# What a DUF3168 domain asks of an antibody: reading the interface edit by edit

## The target and its site

The target is a DUF3168 domain-containing protein from Nostocales, an order of cyanobacteria; "DUF" marks a domain of unknown function, and the sequence here may be one domain of a longer protein.

Target sequence: MIDILILRNDVLLILENLLGTYTFPDRTTAPSIACLPDPDKGWNYPENGTKVSGLEVVIKQPYPDVSANIGGDRTYTNTWEIHLKQWDTNKSLVEVVGLLSGDLPANYLIERVSPMPASDKLLTVEQCKIFITDWQVREP

The binder is an antibody Fv, with its heavy chain variable domain called HC and its light chain variable domain LC. Residues are numbered straight along each chain as shown, not by an antibody scheme.

Starting sequence: VH: EVQLVQSGAEVKKPGSSVKVSCKASGYTFTYYFINWVRQAPGQGLEWMGEILPNNGETFYAQKFQGRVTITADKSTSTAYMELSSLRSEDTAVYYCARNTSQPGEGGGFAYWGQGTTVTVSS VL: DIQMTQSPSSLSASVGDRVTITCRISENTDNSLAWYQQKPGKAPKLLIYAVDKLADGVPSRFSGSGSGTDFTLTISSLQPEDFATYYCQHINWDPVTFGQGTKLEIK

The two are predicted to dock like this:
């Protein structure tokens, strides 16, 4: 089973040159990649008052699923959601999705890329969700 | 390690402009603001403005609004500060500076360039 | 803009003395205060950030404290190399501001 920190590190390395920036109220900064919840800071990262620019990546806590196959075997999966938001209106998510599709380790199966329409809250932000299945094929 | 290396000293006439460079190394240039601070002879530190190289966003001190232009070149990891309509009171040492690396843990300029002396004389 | 006033503007002290420099800010800050040391001909050096956090490589004789509008830099036992000018700084979403400086002279 893939740990959220392992997935974050894989995504960070793949997107290092494309990631945007979180700017904190004290004007310190970080790459705009987050886990929800964060392993250390829970739901307080990025903290209130943080600004974001460029590409933001949010990795949600996975949810497990168990399905029975024909013949009685069981398939155990984790479903990951990676939320991509492009705050730079001059850039698109096409390259980002392409890099993730090509460069993530083979055990991550990208099942769907779902575009999300802009809303008044997000204004001109391009965003989508990537659904990744982490397959663990083992007999119980 | 993190280094900020500035261009050399300049002597300018009133009414002209000066452009000081700040070349950064040892870190990801686009993730951190570059700040510009000046110090006239015998005087204190005066913040002029900043840029976030990631998106080119700038913020200028009101005193310099309209005279200062701060830019960044991502391909060379270099920030620039241009000050126009120079006066004798613009004679100062000009520094570039970068904030601490620890996100959200408190701000302060941990890294400074060596300074660039700009002399404005008639 | 945030206005900052340091006191005293200058101070003479002997090696081994405990030295206190204060910084008064016009508005309450949210832990966005830093202290710098500057020697003649050199760039400023960060001593303290976030009110009381010691910057890397700074000797433990330096400490920061304060809250609200009143902040203090303390040197617990003054050394000869501490002869310098000290600045406080406010840094948050407001324009960055520095105090006017405190010159520390060794007797």
């Amino acid at each position: 089973m893939i740990d959220i920190l392992i997935l974050r590190n894989d995504v960070l390395l793949i997107l290092e040159n494309l990631l945007g920036t979180y700017t904190f109220p004290d004007r310190t900064t970080a790459p705009s990649i987050a886990c929800l919840p964060d392993p250390d800071k829970g739901w307080n990262y990025p903290e209130n008052g943080t600004k974001v620019s460029g590409l933001e990546v949010v990795i949600k806590q996975p949810y497990p699923d168990v399905s029975a196959n024909i013949g009685g075997d069981r398939t155990y999966t984790n479903t990951w959601e990676i939320h991509l938001k492009q705050w730079d209106t001059n850039k698109s998510l096409v390259e980002v999705v392409g890099l993730l599709s090509g460069d993530l380790p083979a055990n991550y199966l990208i099942e769907r890329v779902s575009p999300m329409p802009a809303s008044d809250k997000l204004l001109t932000v391009e965003q989508c969700k990537i659904f990744i299945t982490d397959w663990q094929v083992r007999e119980p | 390690e993190v280094q900020l290396v500035q261009s050399g000293a300049e002597v300018k006439k009133p009414g002209s402009s000066v452009k000081v460079s700040c070349k950064a190394s040892g870190y990801t240039f686009t993730y951190y603001f570059i700040n510009w601070v000046r110090q006239a002879p015998g005087q204190g530190l005066e913040w002029m403005g900043e840029i976030l190289p990631n998106n080119g966003e700038t913020f200028y001190a009101q005193k310099f609004q309209g005279r200062v232009t701060i830019t960044a070149d991502k391909s060379t990891s270099t920030a620039y500060m241009e000050l126009s309509s120079l006066r004798s009171e613009d004679t100062a040492v000009y520094y570039c500076a970068r904030n601490t690396s620890q996100p959200g843990e408190g701000g302060g300029f941990a890294y400074w360039g060596q300074g660039t002396t700009v002399t404005v004389s008639s | 803009d945030i206005q900052m006033t340091q006191s005293p503007s200058s101070l003479s002290a002997s090696v081994g003395d405990r030295v206190t420099i204060t910084c008064r800010i016009s508005e309450n800050t949210d832990n966005s205060l830093a202290w710098y040391q500057q020697k003649p001909g050199k760039a400023p050096k960060l001593l303290i950030y976030a009110v009381d956090k010691l910057a890397d490589g700074v000797p433990s004789r330096f400490s920061g404290s304060g809250s609200g509008t009143d902040f203090t830099l303390t040197i617990s036992s003054l050394q000869p190399e501490d002869f310098a000018t000290y600045y406080c700084q406010h840094i948050n979403w407001d324009p960055v501001t520095f105090g006017q400086g405190t010159k520390l002279e060794i007797k």

Every structure and every outcome below comes from computation, not from a laboratory measurement.

The antibody sits on a patch made of the end of a helix (around target Glu16), a strand through Thr21, Thr23 and Phe24, a turn at Pro25 and Asp26, and a second strand from Arg27 to Pro31. It is a mixed surface: small polar threonines, a few greasy spots, and one prominent positive charge, Arg27. In the starting model, HC Glu50 forms a salt bridge with that arginine, LC Ile91 and LC Trp93 pack against it, and HC Leu52 rests on Thr21. CDR-H3 adds several backbone hydrogen bonds along target residues 26 to 28.

## CDR-H1 against the threonines

The first design carries HC Phe33Ile. Phe33 is in CDR-H1, where its ring packs on target Thr23 and Thr29. The edit swaps a flat aromatic for a smaller, branched aliphatic side chain.

This is predicted to boost binding, so Ile33 joins the parent sequence. Ile33 keeps Thr29 but gives up Thr23. Elsewhere, HC Asn55 now hydrogen-bonds to target Ser53, and HC Glu105 forms a salt bridge with target Lys41. Perhaps the smaller side chain lets neighboring loops settle closer, since the gains lie away from position 33 itself.

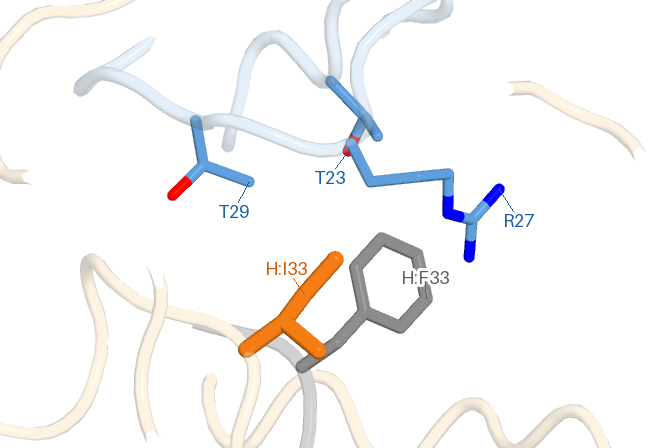
HC Phe33Ile in close-up, with the old side chain in gray, the new one in orange, and target residues Thr23, Arg27 and Thr29 in blue. Throughout, dashed lines are the polar contacts of just the one model drawn; some don't hold up in repeat predictions, and the text doesn't count them.

The next design makes two edits together, HC Tyr31Phe + Gly107Pro. In the parent sequence, Tyr31 packs on target Pro31 and its backbone hydrogen-bonds to Thr29. Gly107, late in CDR-H3, only grazes Asp26 and Thr28.

The pair is predicted to diminish binding, and the parent sequence stands. Phe31 actually gains packing, on Glu16 and Leu19 as well as Pro31, and HC Thr28 picks up a hydrogen bond to Glu16. Against that, HC Asn54 loses its hydrogen bonds to Thr21 and to the backbone of Leu19, and HC Asn55 loses Ser53. Which edit is responsible can't be told from this design, though proline's rigidity in place of a flexible glycine is a reasonable suspect.

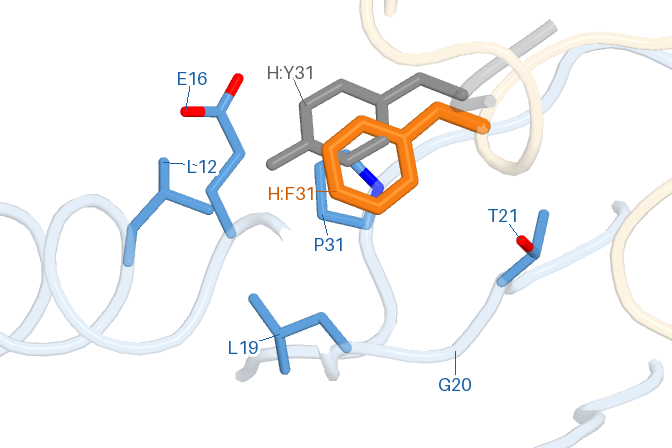
HC Tyr31Phe in close-up, with target residues Leu12, Glu16, Leu19, Gly20, Thr21 and Pro31.

## CDR-H2 over Thr21

HC Leu52Val is a trim of a single carbon. Leu52 sits in CDR-H2 and packs on target Thr21, and valine is just as greasy but shorter.

The predicted effect is a large one: the edit is expected to diminish binding severely, and the model no longer places the antibody on the target with any confidence. Leu52 stays. With no reliable pose there are no new contacts to read, but the likely inference is that valine is too short to fill the space leucine occupies.

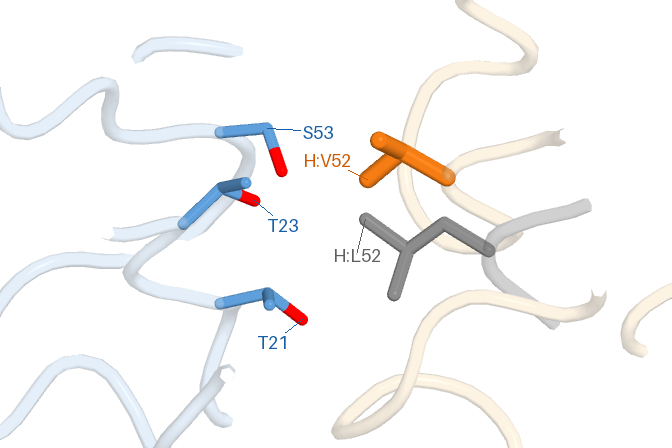
HC Leu52Val in close-up, with target residues Thr21, Thr23 and Ser53.

## CDR-L3 around Arg27

LC Val96Ile goes the other way, adding one carbon. Val96 is at the end of CDR-L3 and has no steady contact with the target in the parent sequence.

The edit is predicted to boost binding and is carried forward. Ile96 now packs on target Arg27, and HC Phe59 does too. There are costs: LC Trp93 lets go of Arg27 and loses a backbone hydrogen bond with Pro25, and the HC Asn55 bond to Ser53 disappears. A plausible reading is that the longer side chain reaches the greasy stem of the arginine, which valine could not.

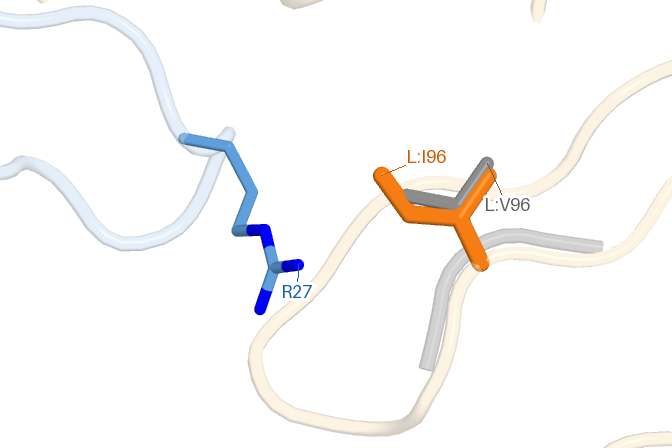
LC Val96Ile in close-up, with target residue Arg27.

LC Ile91Tyr tests the neighboring contact. Ile91 already packs on Arg27, and tyrosine would offer it a larger, aromatic surface with a hydroxyl at the tip.

Binding is predicted to diminish sharply, again with no trustworthy placement, so Ile91 remains. The contacts can't say why. One possibility is that the polar hydroxyl is badly accommodated where a purely greasy side chain had been.

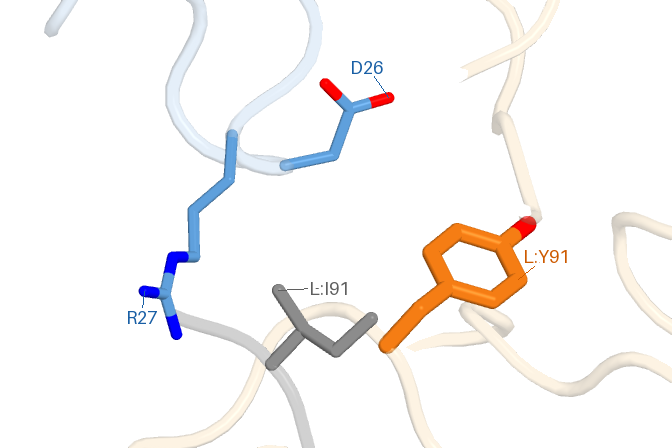
LC Ile91Tyr in close-up, with target residues Asp26 and Arg27.

## Back to CDR-H2, then along CDR-H3

HC Leu52Tyr returns to the residue resting on Thr21, this time with a much bulkier replacement.

It too is predicted to diminish binding by a wide margin, and the modelled complex loses its defined pose. The parent sequence is unchanged. Tyrosine is probably too large, and more polar than the spot favors; taken with valine, this suggests that position 52 has a narrow tolerance for size.

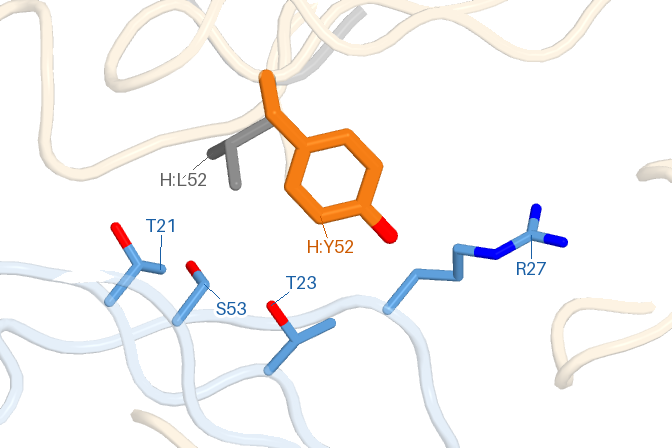
HC Leu52Tyr in close-up, with target residues Thr21, Thr23, Arg27 and Ser53.

HC Gly107Arg puts a long, positively charged side chain where there was none. Gly107 lies lightly against Asp26 and Thr28, so on paper an arginine might pair with the aspartate.

Instead, the edit is predicted to diminish binding heavily, with no dependable pose, and Gly107 is kept. Bulk is the likeliest problem: the hoped-for charge pairing does not make up for a large side chain in a close-fitting spot.

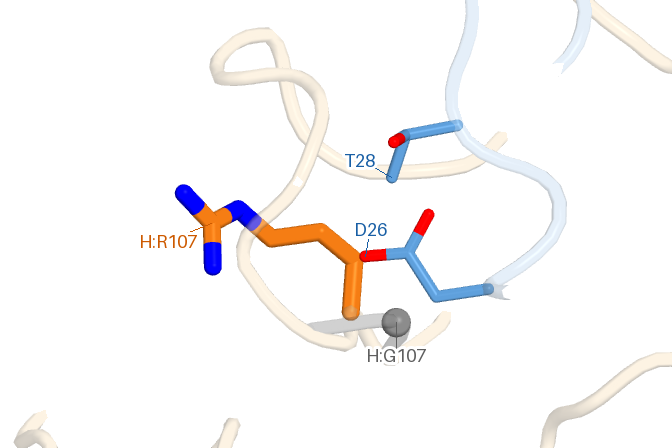
HC Gly107Arg in close-up, with target residues Asp26 and Thr28.

HC Gln102His exchanges one polar side chain for another in CDR-H3. Gln102 makes only a glancing contact with target Thr28.

Predicted binding is about the same, and the edit is not carried forward. His102 grazes Thr28 just as glutamine did. Small gains appear elsewhere, including HC Thr28 bonding to Glu16 and HC Glu50 packing on Arg27, but they don't shift the outcome. A side chain that does little at the interface can apparently be swapped at little cost.

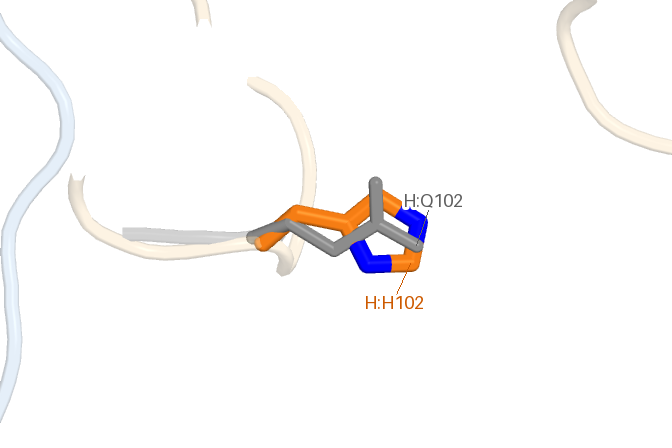
HC Gln102His in close-up, with no target residue near enough to be drawn.

## The backbone bond at LC 92 and the packing of CDR-H3

LC Asn92Asp adds a negative charge beside target Arg27, which looks attractive. In the parent sequence, though, Asn92 meets Arg27 through a hydrogen bond from its backbone.

The prediction is no clear change, and asparagine stays. Asp92 makes the same backbone bond and no salt bridge, which probably explains why the new charge counts for so little.

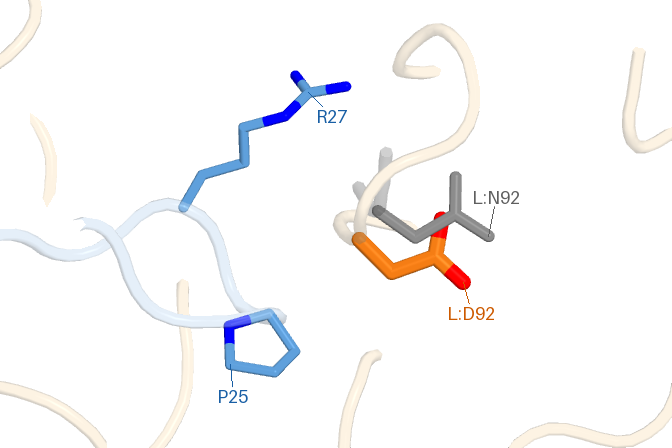
LC Asn92Asp in close-up, with target residues Pro25 and Arg27.

HC Leu52Ile + Pro103Ala combines two edits. Leu52 packs on Thr21, while Pro103, in CDR-H3, packs on target Phe24 and Ala30.

Together they are predicted to diminish binding greatly, and neither is kept. Ile52 loses Thr21 and just brushes Thr23; Ala103 holds Phe24 but not Ala30. HC Glu50 gains packing on Arg27, which is not enough. Both changes cost greasy contact, so the blame can't be divided, although isoleucine's different branching may well matter at so fussy a position.

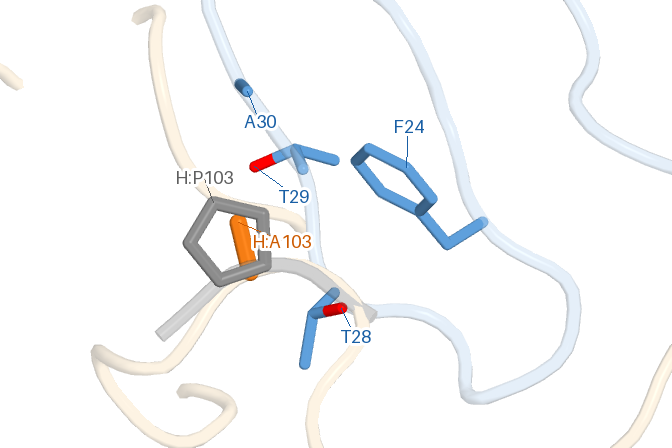
HC Pro103Ala in close-up, with target residues Phe24, Thr28, Thr29 and Ala30.

## The helix end, and CDR-H1 once more

HC Thr30Lys replaces a short polar residue in CDR-H1 with a long, positively charged one. Thr30 merely skims target Thr21.

This edit is predicted to boost binding, and Lys30 enters the parent sequence. Its side chain hydrogen-bonds to the backbone of Glu16, and HC Asn55 regains its bond to Ser53. The likely reason is reach, perhaps helped by a positive charge arriving near an acidic residue.

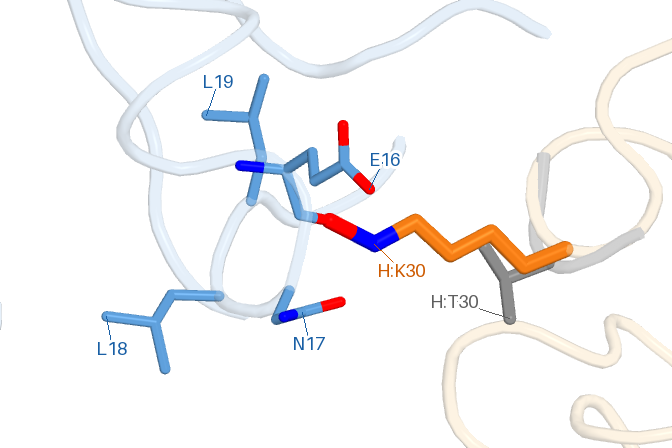
HC Thr30Lys in close-up, with target residues Glu16, Asn17, Leu18 and Leu19.

HC Tyr32Phe + LC Ile91Phe touches both chains. Tyr32 barely meets target Thr29, and Ile91 packs on Arg27.

The pair is predicted to leave binding roughly where it was, so the parent sequence holds. Phe32 still only brushes Thr29, while Phe91 packs on Asp26 as well as Arg27. That an aromatic ring at LC 91 is modelled without trouble here fits the idea that tyrosine's hydroxyl, not its ring, was the difficulty, though the two designs differ in other ways.

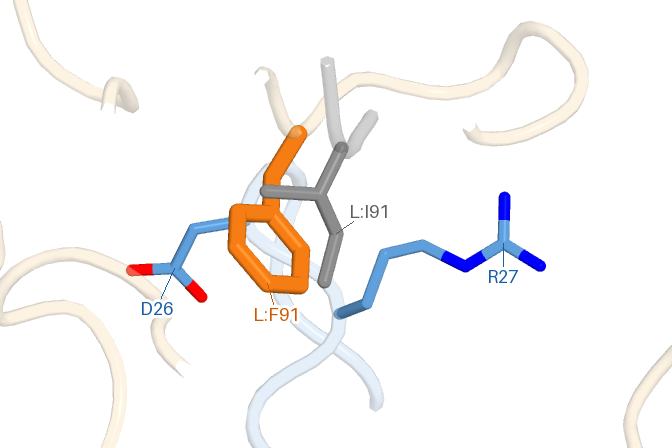
LC Ile91Phe in close-up, with target residues Asp26 and Arg27.

LC Asn92Asp comes up again, now in a parent sequence that has Lys30. Asn92 still holds Arg27 by its backbone.

Once more there is no meaningful predicted change, and the edit is left out. This time Asp92 loses the backbone bond and only skims Pro25 and Arg27. The added charge again finds no salt bridge, in keeping with its lack of benefit.

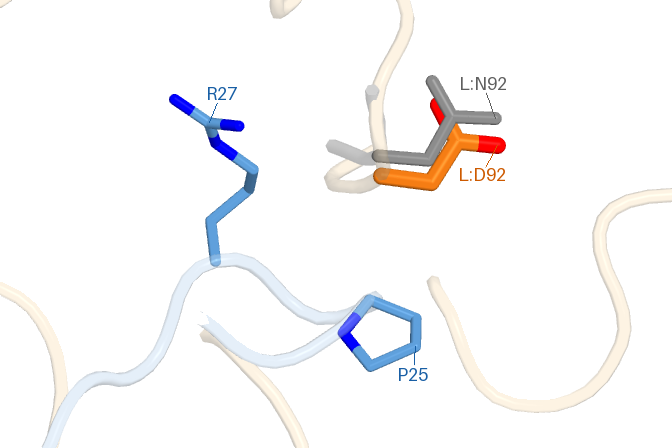
LC Asn92Asp in close-up on the later parent sequence, with target residues Pro25 and Arg27.

HC Tyr31Phe + Tyr32Gln changes two adjacent CDR-H1 residues. Tyr31 packs on target Pro31 and bonds to Thr29 through its backbone; Tyr32 has only a faint contact with Thr29.

The pair is predicted to boost binding, and both edits are carried forward. Phe31 spreads over Glu16, Leu19 and Pro31 and keeps its backbone bond, while Gln32 hydrogen-bonds to Thr29. Lys30 adds the backbone of Asn17, and HC Pro103 packs on Thr29. HC Asn54 and HC Asn99 each lose a bond, to the backbones of Gly20 and Asp26. Greasy packing at 31 and a polar partner for threonine at 32 both look helpful, but the design can't separate them.

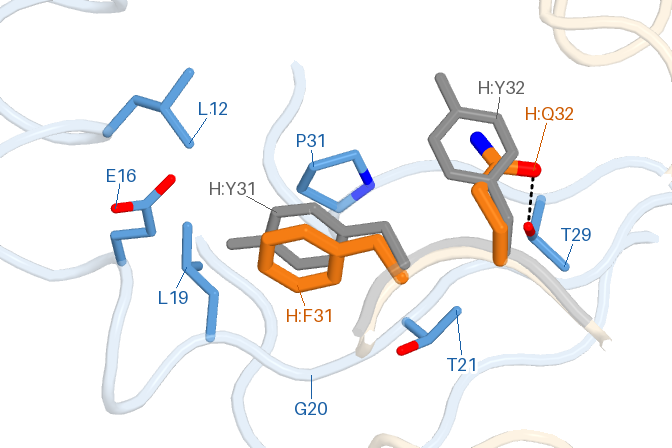
HC Tyr31Phe + Tyr32Gln in close-up, with target residues Leu12, Glu16, Leu19, Gly20, Thr21, Thr29 and Pro31.

## The best design and what this target wants

The best design overall is this last one, with HC Thr30Lys, Tyr31Phe, Tyr32Gln and Phe33Ile plus LC Val96Ile. Its predicted binding is far better than that of the starting sequence.

Final sequence: VH: EVQLVQSGAEVKKPGSSVKVSCKASGYTFKFQIINWVRQAPGQGLEWMGEILPNNGETFYAQKFQGRVTITADKSTSTAYMELSSLRSEDTAVYYCARNTSQPGEGGGFAYWGQGTTVTVSS VL: DIQMTQSPSSLSASVGDRVTITCRISENTDNSLAWYQQKPGKAPKLLIYAVDKLADGVPSRFSGSGSGTDFTLTISSLQPEDFATYYCQHINWDPITFGQGTKLEIK

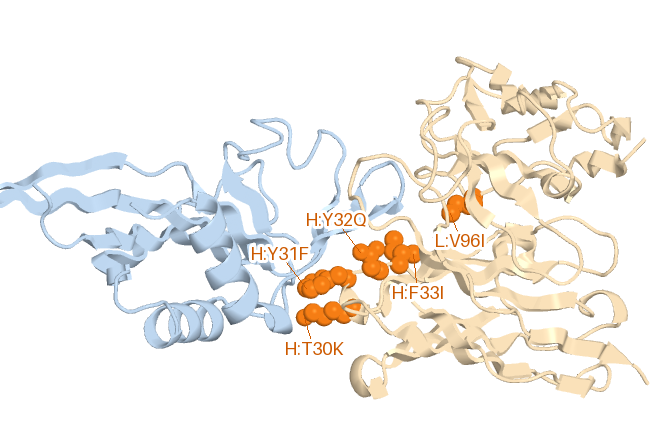
The whole final complex, with the target in pale blue, the binder in pale orange, and the side chains that differ from the start as orange spheres.

The predictions favor a CDR-H1 that reaches the helix end and lies along the Thr29 strand: a long, positively charged residue at HC 30, a compact aliphatic one at 33, and, less certainly because they were changed together, phenylalanine at 31 and glutamine at 32. In CDR-H2, keep leucine at 52. Valine and tyrosine each fare far worse there, and isoleucine does too, though only alongside Pro103Ala.

Around Arg27, the predictions favor greasy side chains at LC 91 and 96, with tyrosine avoided at 91. HC Glu50 keeps its salt bridge with Arg27 in the final model and was never varied, so leaving it alone is the cautious choice. At LC 92, a negative charge brings no predicted gain. In CDR-H3, keep Gly107: arginine is strongly disfavored, and proline is suspect. Pro103 is worth keeping for its packing, although its own contribution was never isolated.